# Design review: a minibinder against a BlaI/MecI/CopY family regulator

The target was a BlaI/MecI/CopY family transcriptional regulator from Bacteroidota.

Target sequence: MKLTNREEQIMDYLWEHGPSFVKVIKGSFEDPQPHYNTISTLVRNLEQKKMIDHEDFGTTYRYFAAISKEEFVKSNLKKDVKKYFGNSYKSLVSSLVESNDLTVVEIKELIELAKNKTQ

Starting binder sequence: SNEEQEEAEFIELLRALIAYLKERRREIRASGDADSPEAQRRVANIEATIGQAEFLLSVMLVP

The predicted pose of the binder on its target:
Amino acid sequence: MKLTNREEQIMDYLWEHGPSFVKVIKGSFEDPQPHYNTISTLVRNLEQKKMIDHEDFGTTYRYFAAISKEEFVKSNLKKDVKKYFGNSYKSLVSSLVESNDLTVVEIKELIELAKNKTQ
Amino acid sequence: SNEEQEEAEFIELLRALIAYLKERRREIRASGDADSPEAQRRVANIEATIGQAEFLLSVMLVP
């Protein structure tokens, strides 16, 4: 998940302060603040990305983070880790254990155990 | 899918690695030289790797 700098600022605000109206979010920006419509568009983009959701307050919406900051960070890390699956995750395991003197045979045995458990 | 299979395999690999390292830690602690600087250094390396593997497992378990 890639966010623009302004999108990250909105998310950081919601994670720290909780549910907020667009006018309140706009107030968190330094002068000169983006126009209300600019903030509203960014909020809609974040909603499209499933990063935030809203609750109906009759005449307006109050927005809140749909995922936690921890979930966002881990989701991005998970995507980075999965980039290795096309190149073999064996290299990730080798990097994890380089200080523990595991032999190539031991690593292969662990990989085979993992494969057998997923069949 | 192939990606789902590789993900499941990687998760099980992390679990197997953690279990293996915990067993090696137990063996070192039961050895006659468990209090030596060398044994303590090996246990510290094992514990750091377990921590890294457990964190990575928590990352992979995100829905």
């Amino acid at each position: 998940m890639k966010l623009t700098n302004r999108e990250e600022q909105i998310m950081d605000y919601l994670w720290e302060h909780g549910p907020s109206f667009v006018k309140v979010i706009k107030g968190s920006f330094e002068d000169p603040q983006p126009h209300y419509n600019t903030i509203s568009t960014l909020v809609r983009n974040l909603e499209q990305k499933k990063m935030i959701d809203h609750e109906d307050f009759g005449t307006t919406y109050r927005y809140f983070a749909a995922i936690s900051k921890e979930e966002f960070v881990k989701s991005n890390l998970k995507k980075d880790v999965k980039k290795y699956f096309g190149n073999s995750y064996k290299s990730l395991v080798s990097s994890l254990v380089e200080s523990n003197d595991l032999t190539v045979v031991e690593i292969k045995e662990l990989i085979e155990l993992a494969k057998n458990k997923t069949q | 899918s192939n990606e789902e299979q590789e993900e499941a395999e990687f998760i099980e690999l992390l679990r197997a690695l953690i279990a293996y390292l915990k067993e090696r830690r137990r063996e070192i602690r039961a050895s006659g030289d468990a209090d030596s600087p060398e044994a303590q250094r090996r246990v510290a390396n094992i514990e750091a790797t377990i921590g890294q593997a457990e964190f990575l497992l928590s990352v992979m378990l995100v829905p």

Every structure and binding outcome described here was predicted by computation, and none was measured.

## 1. Glu9→Ala

According to the model, Glu9→Ala likely weakened binding greatly. In the binder's first helix, Glu9 had hydrogen-bonded to target Tyr89 and rested against target Lys115 and Thr118. With alanine, the binder could not be placed reliably, probably because a methyl group was too short to reach these partners. The starting design remained the parent.

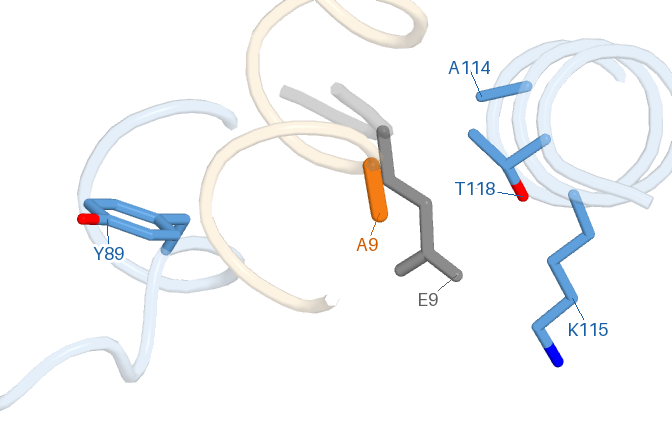
Glu9→Ala, with the old side chain in gray, the new one in orange, and target Tyr89, Ala114, Lys115 and Thr118 in blue. The close-ups each come from a single predicted structure, whose polar contacts are dashed; some don't hold up in repeat predictions, and the text doesn't count them.

## 2. Tyr20→His

Predicted binding for Tyr20→His was stronger than for the parent. The smaller ring preserved this first-helix position's contacts with target Leu102 and Leu110 and its hydrogen bond to target Glu106. Binder Arg24 also gained a salt bridge to that glutamate, so histidine may have left room for a second polar partner. This mutant became the parent.

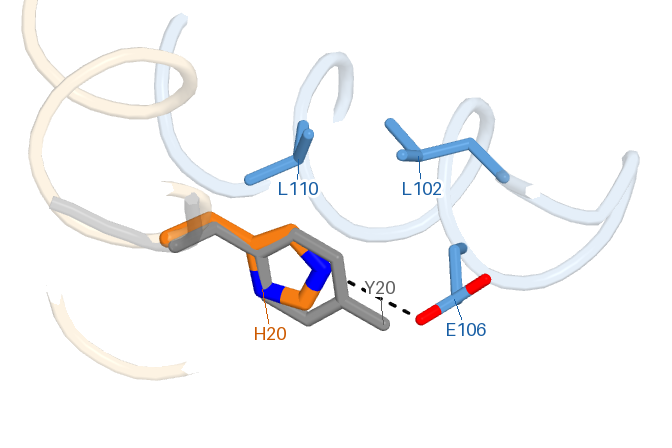
Tyr20→His beside target Leu102, Glu106 and Leu110.

## 3. Gln52→Met

The computed verdict on Gln52→Met was essentially unchanged binding. Both side chains lay against target Leu96 from the second helix, while binder Glu9 lost its packing against target Tyr89 in the mutant. Methionine is the more natural neighbour for a leucine, but it brought no evident advantage, and the parent was kept.

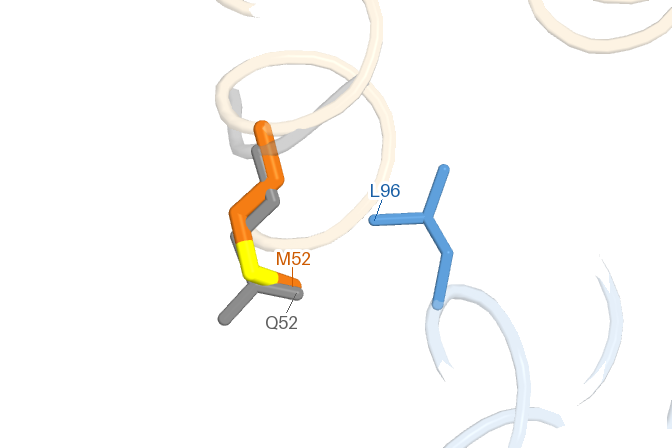
Gln52→Met beside target Leu96.

## 4. Leu14→Arg

For Leu14→Arg, the predicted outcome was a large loss of affinity. Leu14, in the first helix, had only grazed target Leu96, yet the mutant had no dependable bound arrangement. A long, charged side chain was probably hard to accommodate beside this nonpolar surface. The substitution was dropped.

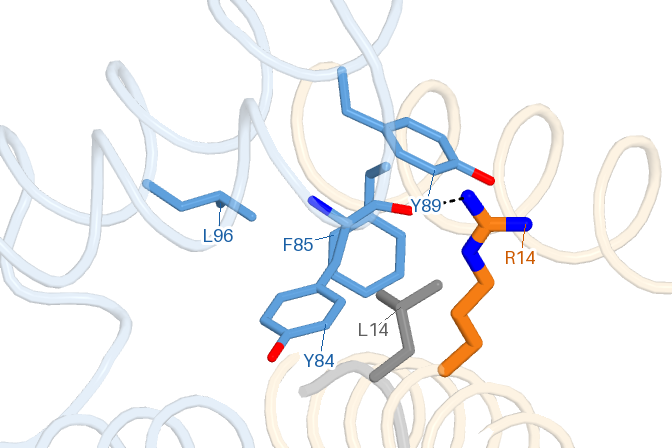
Leu14→Arg with target Tyr84, Phe85, Tyr89 and Leu96.

## 5. Phe10→Trp

The Phe10→Trp mutant was modelled to bind far worse. Phe10 had nestled against target Tyr89, Leu92 and Val93 from the first helix, whereas tryptophan left the binder's position uncertain. Both residues are aromatic, which suggested that the site was selective for size and shape. The parent kept its phenylalanine.

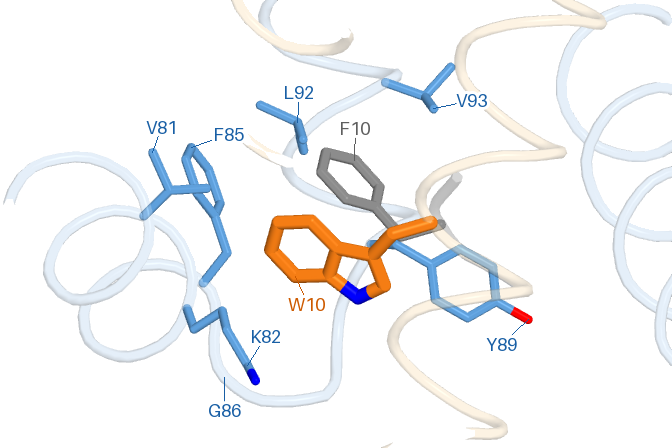
Phe10→Trp among target Val81, Phe85, Tyr89, Leu92 and Val93.

## 6. Glu9→Arg/Ala16→Gly/Val59→Leu

In short, the prediction for Glu9→Arg/Ala16→Gly/Val59→Leu was much worse. In the parent, Glu9 had engaged target Tyr89, Lys115 and Thr118, Ala16 had brushed target Leu110 and Leu113, and second-helix Val59 had met target Lys74, Leu77 and Lys78.

No convincing complex emerged for the mutant. A reversed charge near a lysine, a helix-loosening glycine or a bulkier leucine could each have contributed, but their effects could not be separated. None was kept.

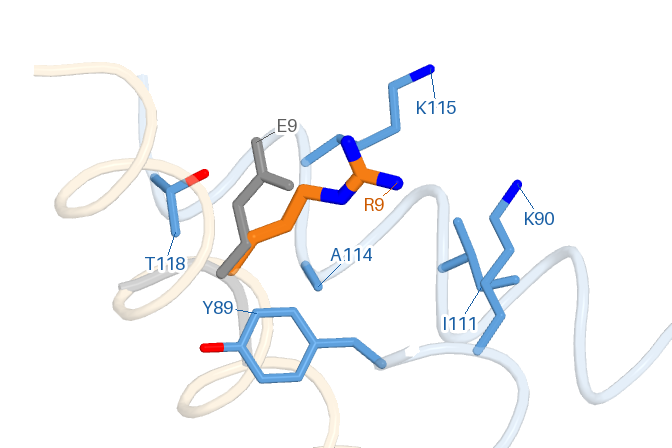
Glu9→Arg with target Tyr89, Lys90, Lys115 and Thr118.

## 7. Ala16→Ser/Met60→Glu/Pro63→Gln

The model indicated that Ala16→Ser/Met60→Glu/Pro63→Gln likely diminished binding sharply. Binder Ala16 had made only glancing contact with target Leu110 and Leu113, as had the terminal Pro63 with target Lys78. Met60, in the second helix, had leaned on target Lys78 and Val81 and made a backbone hydrogen bond to that lysine.

The mutant could not be positioned with confidence. Placing a charge against the valine was a plausible cause, though no mutant isolated it. The parent stood.

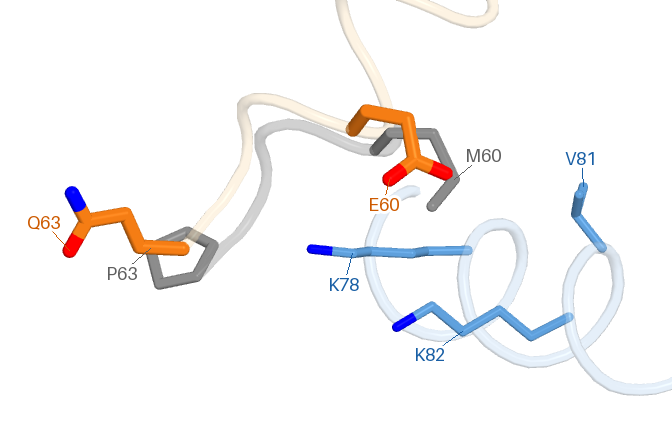
Met60→Glu/Pro63→Gln near target Lys78, Val81 and Lys82.

## 8. Ala16→Leu

Computed binding strength for Ala16→Leu was higher than for the parent. Where alanine had scarcely reached the target, leucine settled against target Leu113 and Ala114, probably filling unused nonpolar space beside the first helix.

Binder Gln5 gained a hydrogen bond to the backbone of target Thr118, and binder Glu12 a salt bridge to target Lys117. Packing was lost between binder Glu9 and target Thr118, and between binder His20 and target Leu102. The mutant, carrying His20 and Leu16, became the parent.

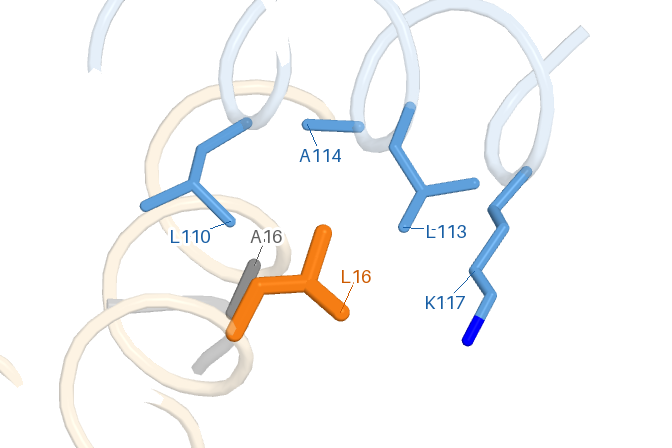
Ala16→Leu beside target Leu110, Leu113, Ala114 and Lys117.

## 9. Glu12→Val/Phe55→Tyr/Leu56→Ile

The modelled verdict on Glu12→Val/Phe55→Tyr/Leu56→Ile was greatly reduced binding. In the first helix, Val12 still touched target Ala114, Lys117 and Thr118 but could not form the salt bridge to the lysine. In the second, Tyr55 lost phenylalanine's hold on target Leu77, while Ile56 exchanged a faint contact with target Val81 for packing against target Leu96.

Among other shifts, binder Glu3 lost its salt bridge to target Lys82, and binder Thr49 gained a hydrogen bond to the backbone of target Leu96. No single substitution could be blamed, and all were discarded.

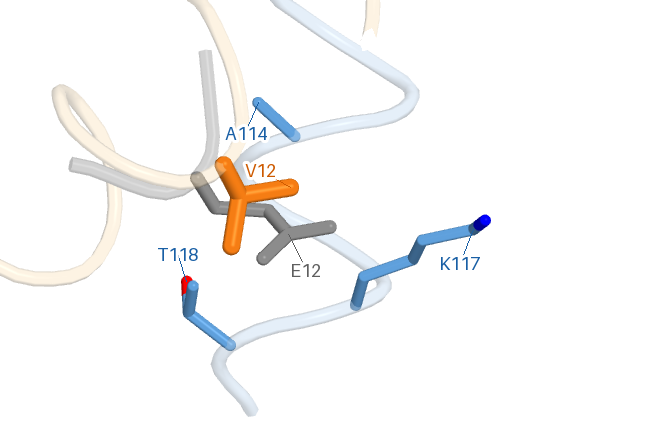
Glu12→Val beside target Ala114, Lys117 and Thr118.

## 10. Ile46→Asp

For Ile46→Asp, the predicted outcome was no appreciable change in affinity. This second-helix position went from skimming target Asn100 to hydrogen-bonding with it, but now held a negative charge near target Asp101.

Binder Arg24 traded its salt bridge with target Glu106 for bonds to target Asn100 and Asp101, and binder Leu21 reached target Leu102. Binder Glu3 lost its salt bridge to target Lys82, and binder Phe10 its contact with target Val81. Gains and losses apparently cancelled, and the parent was retained.

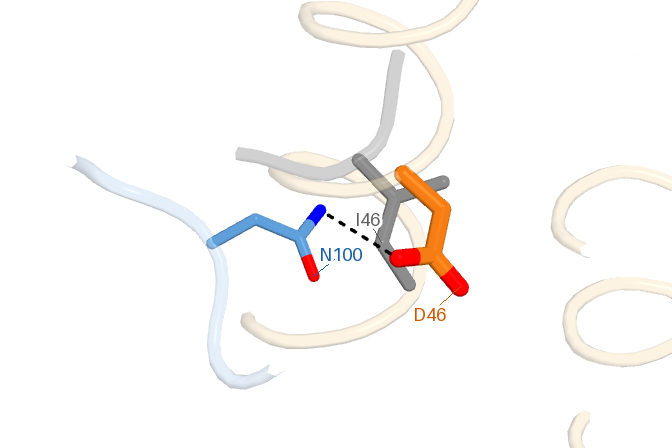
Ile46→Asp beside target Asn100.

## 11. Glu3→Asp/His20→Trp/Thr49→Tyr

The Glu3→Asp/His20→Trp/Thr49→Tyr mutant was predicted to bind much more poorly. Near the binder's N-terminus, Glu3 had paired with target Lys82. Binder His20 had hydrogen-bonded to target Glu106, and second-helix Thr49 to target Asn100 while touching target Leu96 and Val97.

The model found no trustworthy placement for the mutant. Two large rings may have crowded the interface, although the shortened acid could also have mattered. The parent was unchanged.

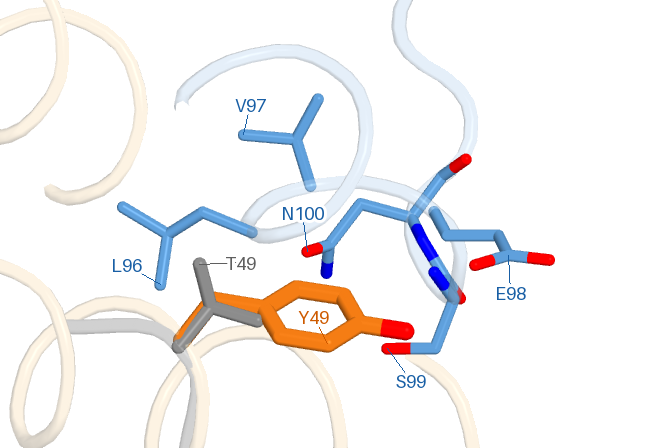
Thr49→Tyr, with the mutant laid onto the parent's pose, near target Leu96, Val97 and Asn100.

## 12. Glu12→Leu

In a word, the prediction for Glu12→Leu was worse. Leucine maintained the packing against target Ala114, Lys117 and Thr118, and binder Glu9 regained contact with that threonine, but the salt bridge to the lysine disappeared. Consistent with the earlier valine, this suggested that nonpolar contact could not replace the charge pair. Glu12 stayed.

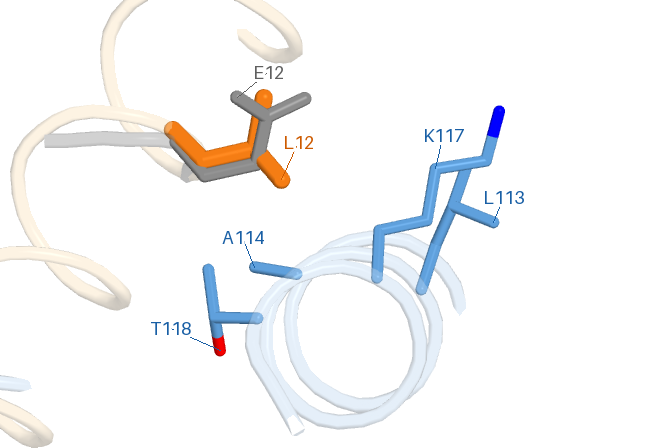
Glu12→Leu with target Leu113, Ala114, Lys117 and Thr118.

## 13. Ile46→Asp/Ala48→Thr/Gln52→Met

By the model's account, Ile46→Asp/Ala48→Thr/Gln52→Met likely enhanced binding. All lay in the second helix. Asp46 again hydrogen-bonded to target Asn100 close to target Asp101, Met52 kept the contact with target Leu96, and position 48 had no persistent target contact before or after.

Binder Leu21 again met target Leu102, and binder Arg24 gained a hydrogen bond to target Asn100 and a salt bridge to target Asp101. Binder Glu3 and Glu6 let go of target Lys82 and Phe85, respectively.

Asp46 and Met52 had each been neutral alone, the latter on an earlier parent, and Thr48 was not tested separately. Since Asp46 alone had produced the same new contacts, they did not explain the improvement. All three substitutions passed into the new parent.

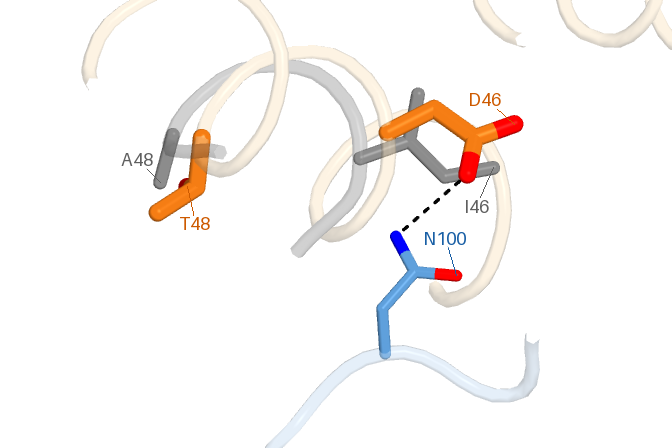
Ile46→Asp/Ala48→Thr with target Asn100.

## 14. Arg24→Glu

Expected binding for Arg24→Glu was weaker than for the parent. This first-helix position lost its hydrogen bond to target Asn100 and its salt bridge to target Asp101, and glutamate found no lasting partner. Binder Asp46 no longer sat near that aspartate, but the relief apparently did not make up for losing a positive charge at an acidic patch. Arg24 was retained.

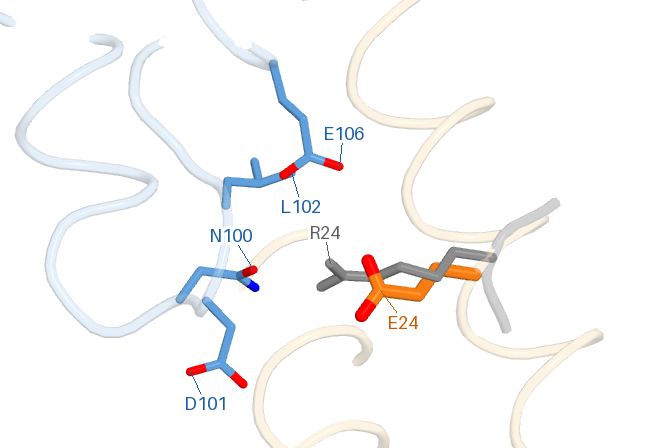
Arg24→Glu near target Asn100, Asp101, Leu102 and Glu106.

## 15. Glu6→Ser/Glu7→Gln/Glu9→Asp

The computed verdict on Glu6→Ser/Glu7→Gln/Glu9→Asp was severely reduced binding. In the parent's first helix, Glu6 had lain against target Tyr89, Glu7 had formed salt bridges with target Lys78 and Lys82, and Glu9 had touched target Lys115.

The mutant gave no well-defined complex. Removing two charges and shortening another acid probably spoiled the match to this lysine-rich surface, though each substitution's share was unknown. None was carried forward.

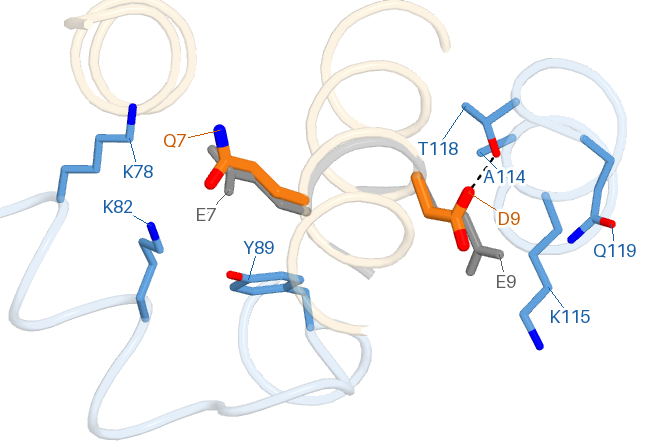
Glu7→Gln/Glu9→Asp with target Lys78, Lys82, Tyr89 and Lys115.

## 16. Leu56→Thr

For Leu56→Thr, the predicted outcome was a steep fall in affinity. Leucine had reached from the second helix to target Leu92, whereas threonine only brushed target Leu96. Like the isoleucine tried earlier in combination, threonine branches close to the backbone, so leucine's shape and helical preference may have mattered alongside its hydrophobicity. The parent kept Leu56.

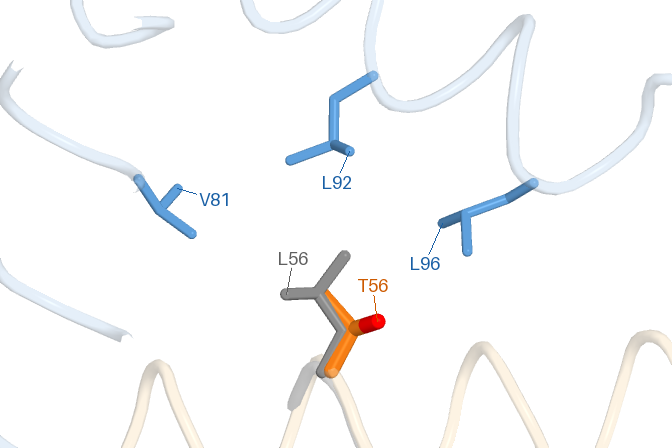
Leu56→Thr among target Val81, Leu92 and Leu96.

## 17. Phe55→Met

The Phe55→Met mutant was modelled to bind less well. Methionine did not sustain the ring's contact with target Leu77, although binder Met60 gained packing against target Lys78. Tyrosine had also lost the leucine contact in a combined mutant, suggesting a preference for a rigid, wholly nonpolar ring. The substitution was not adopted.

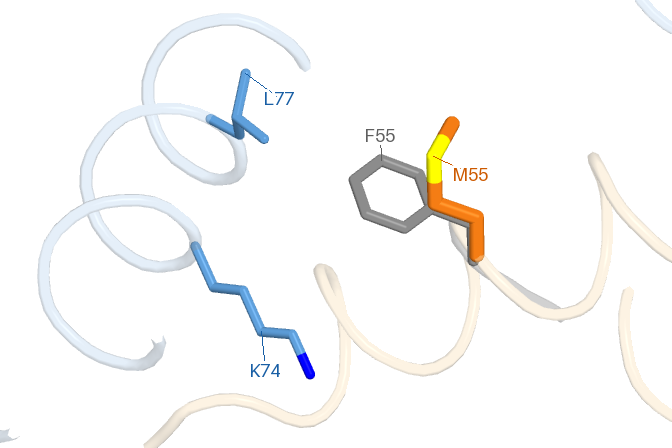
Phe55→Met beside target Lys74 and Leu77.

## The final design and what the target favored

The best design was mutant 13, which differed from the start by Ala16→Leu/Tyr20→His/Ile46→Asp/Ala48→Thr/Gln52→Met. It was predicted to bind far better than the starting design, and its interface was modelled with confidence.

Final binder sequence: SNEEQEEAEFIELLRLLIAHLKERRREIRASGDADSPEAQRRVANDETTIGMAEFLLSVMLVP

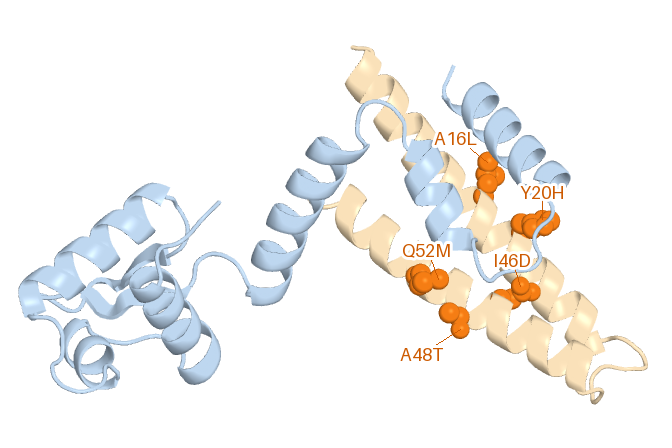
The final complex, with the target in pale blue, the binder in pale orange and the side chains that differ from the start as orange spheres.

The predictions favored a closely fitted nonpolar core. On the binder's first helix, Phe10 met target Tyr89, Leu92 and Val93, Leu13 and Leu17 extended that surface, and leucine outperformed alanine at position 16 beside target Leu113 and Ala114. On the second, Phe55 covered target Leu77 and Leu56 covered target Leu92, with binder Val59 and Met60 continuing the contact.

Around this core, the predictions favored complementary polar groups: binder Glu7 and Glu12 paired with target lysines, a full-length glutamate at binder position 9, His20 facing target Glu106, and Arg24 facing target Asn100 and Asp101. Binder Asp46, Thr48 and Met52 showed a predicted benefit only as a set.

The predictions argued against cutting back binder Glu9, enlarging Phe10, placing arginine at position 14, making Glu12 nonpolar, reversing the charge of Arg24, or replacing Phe55 with methionine or Leu56 with threonine.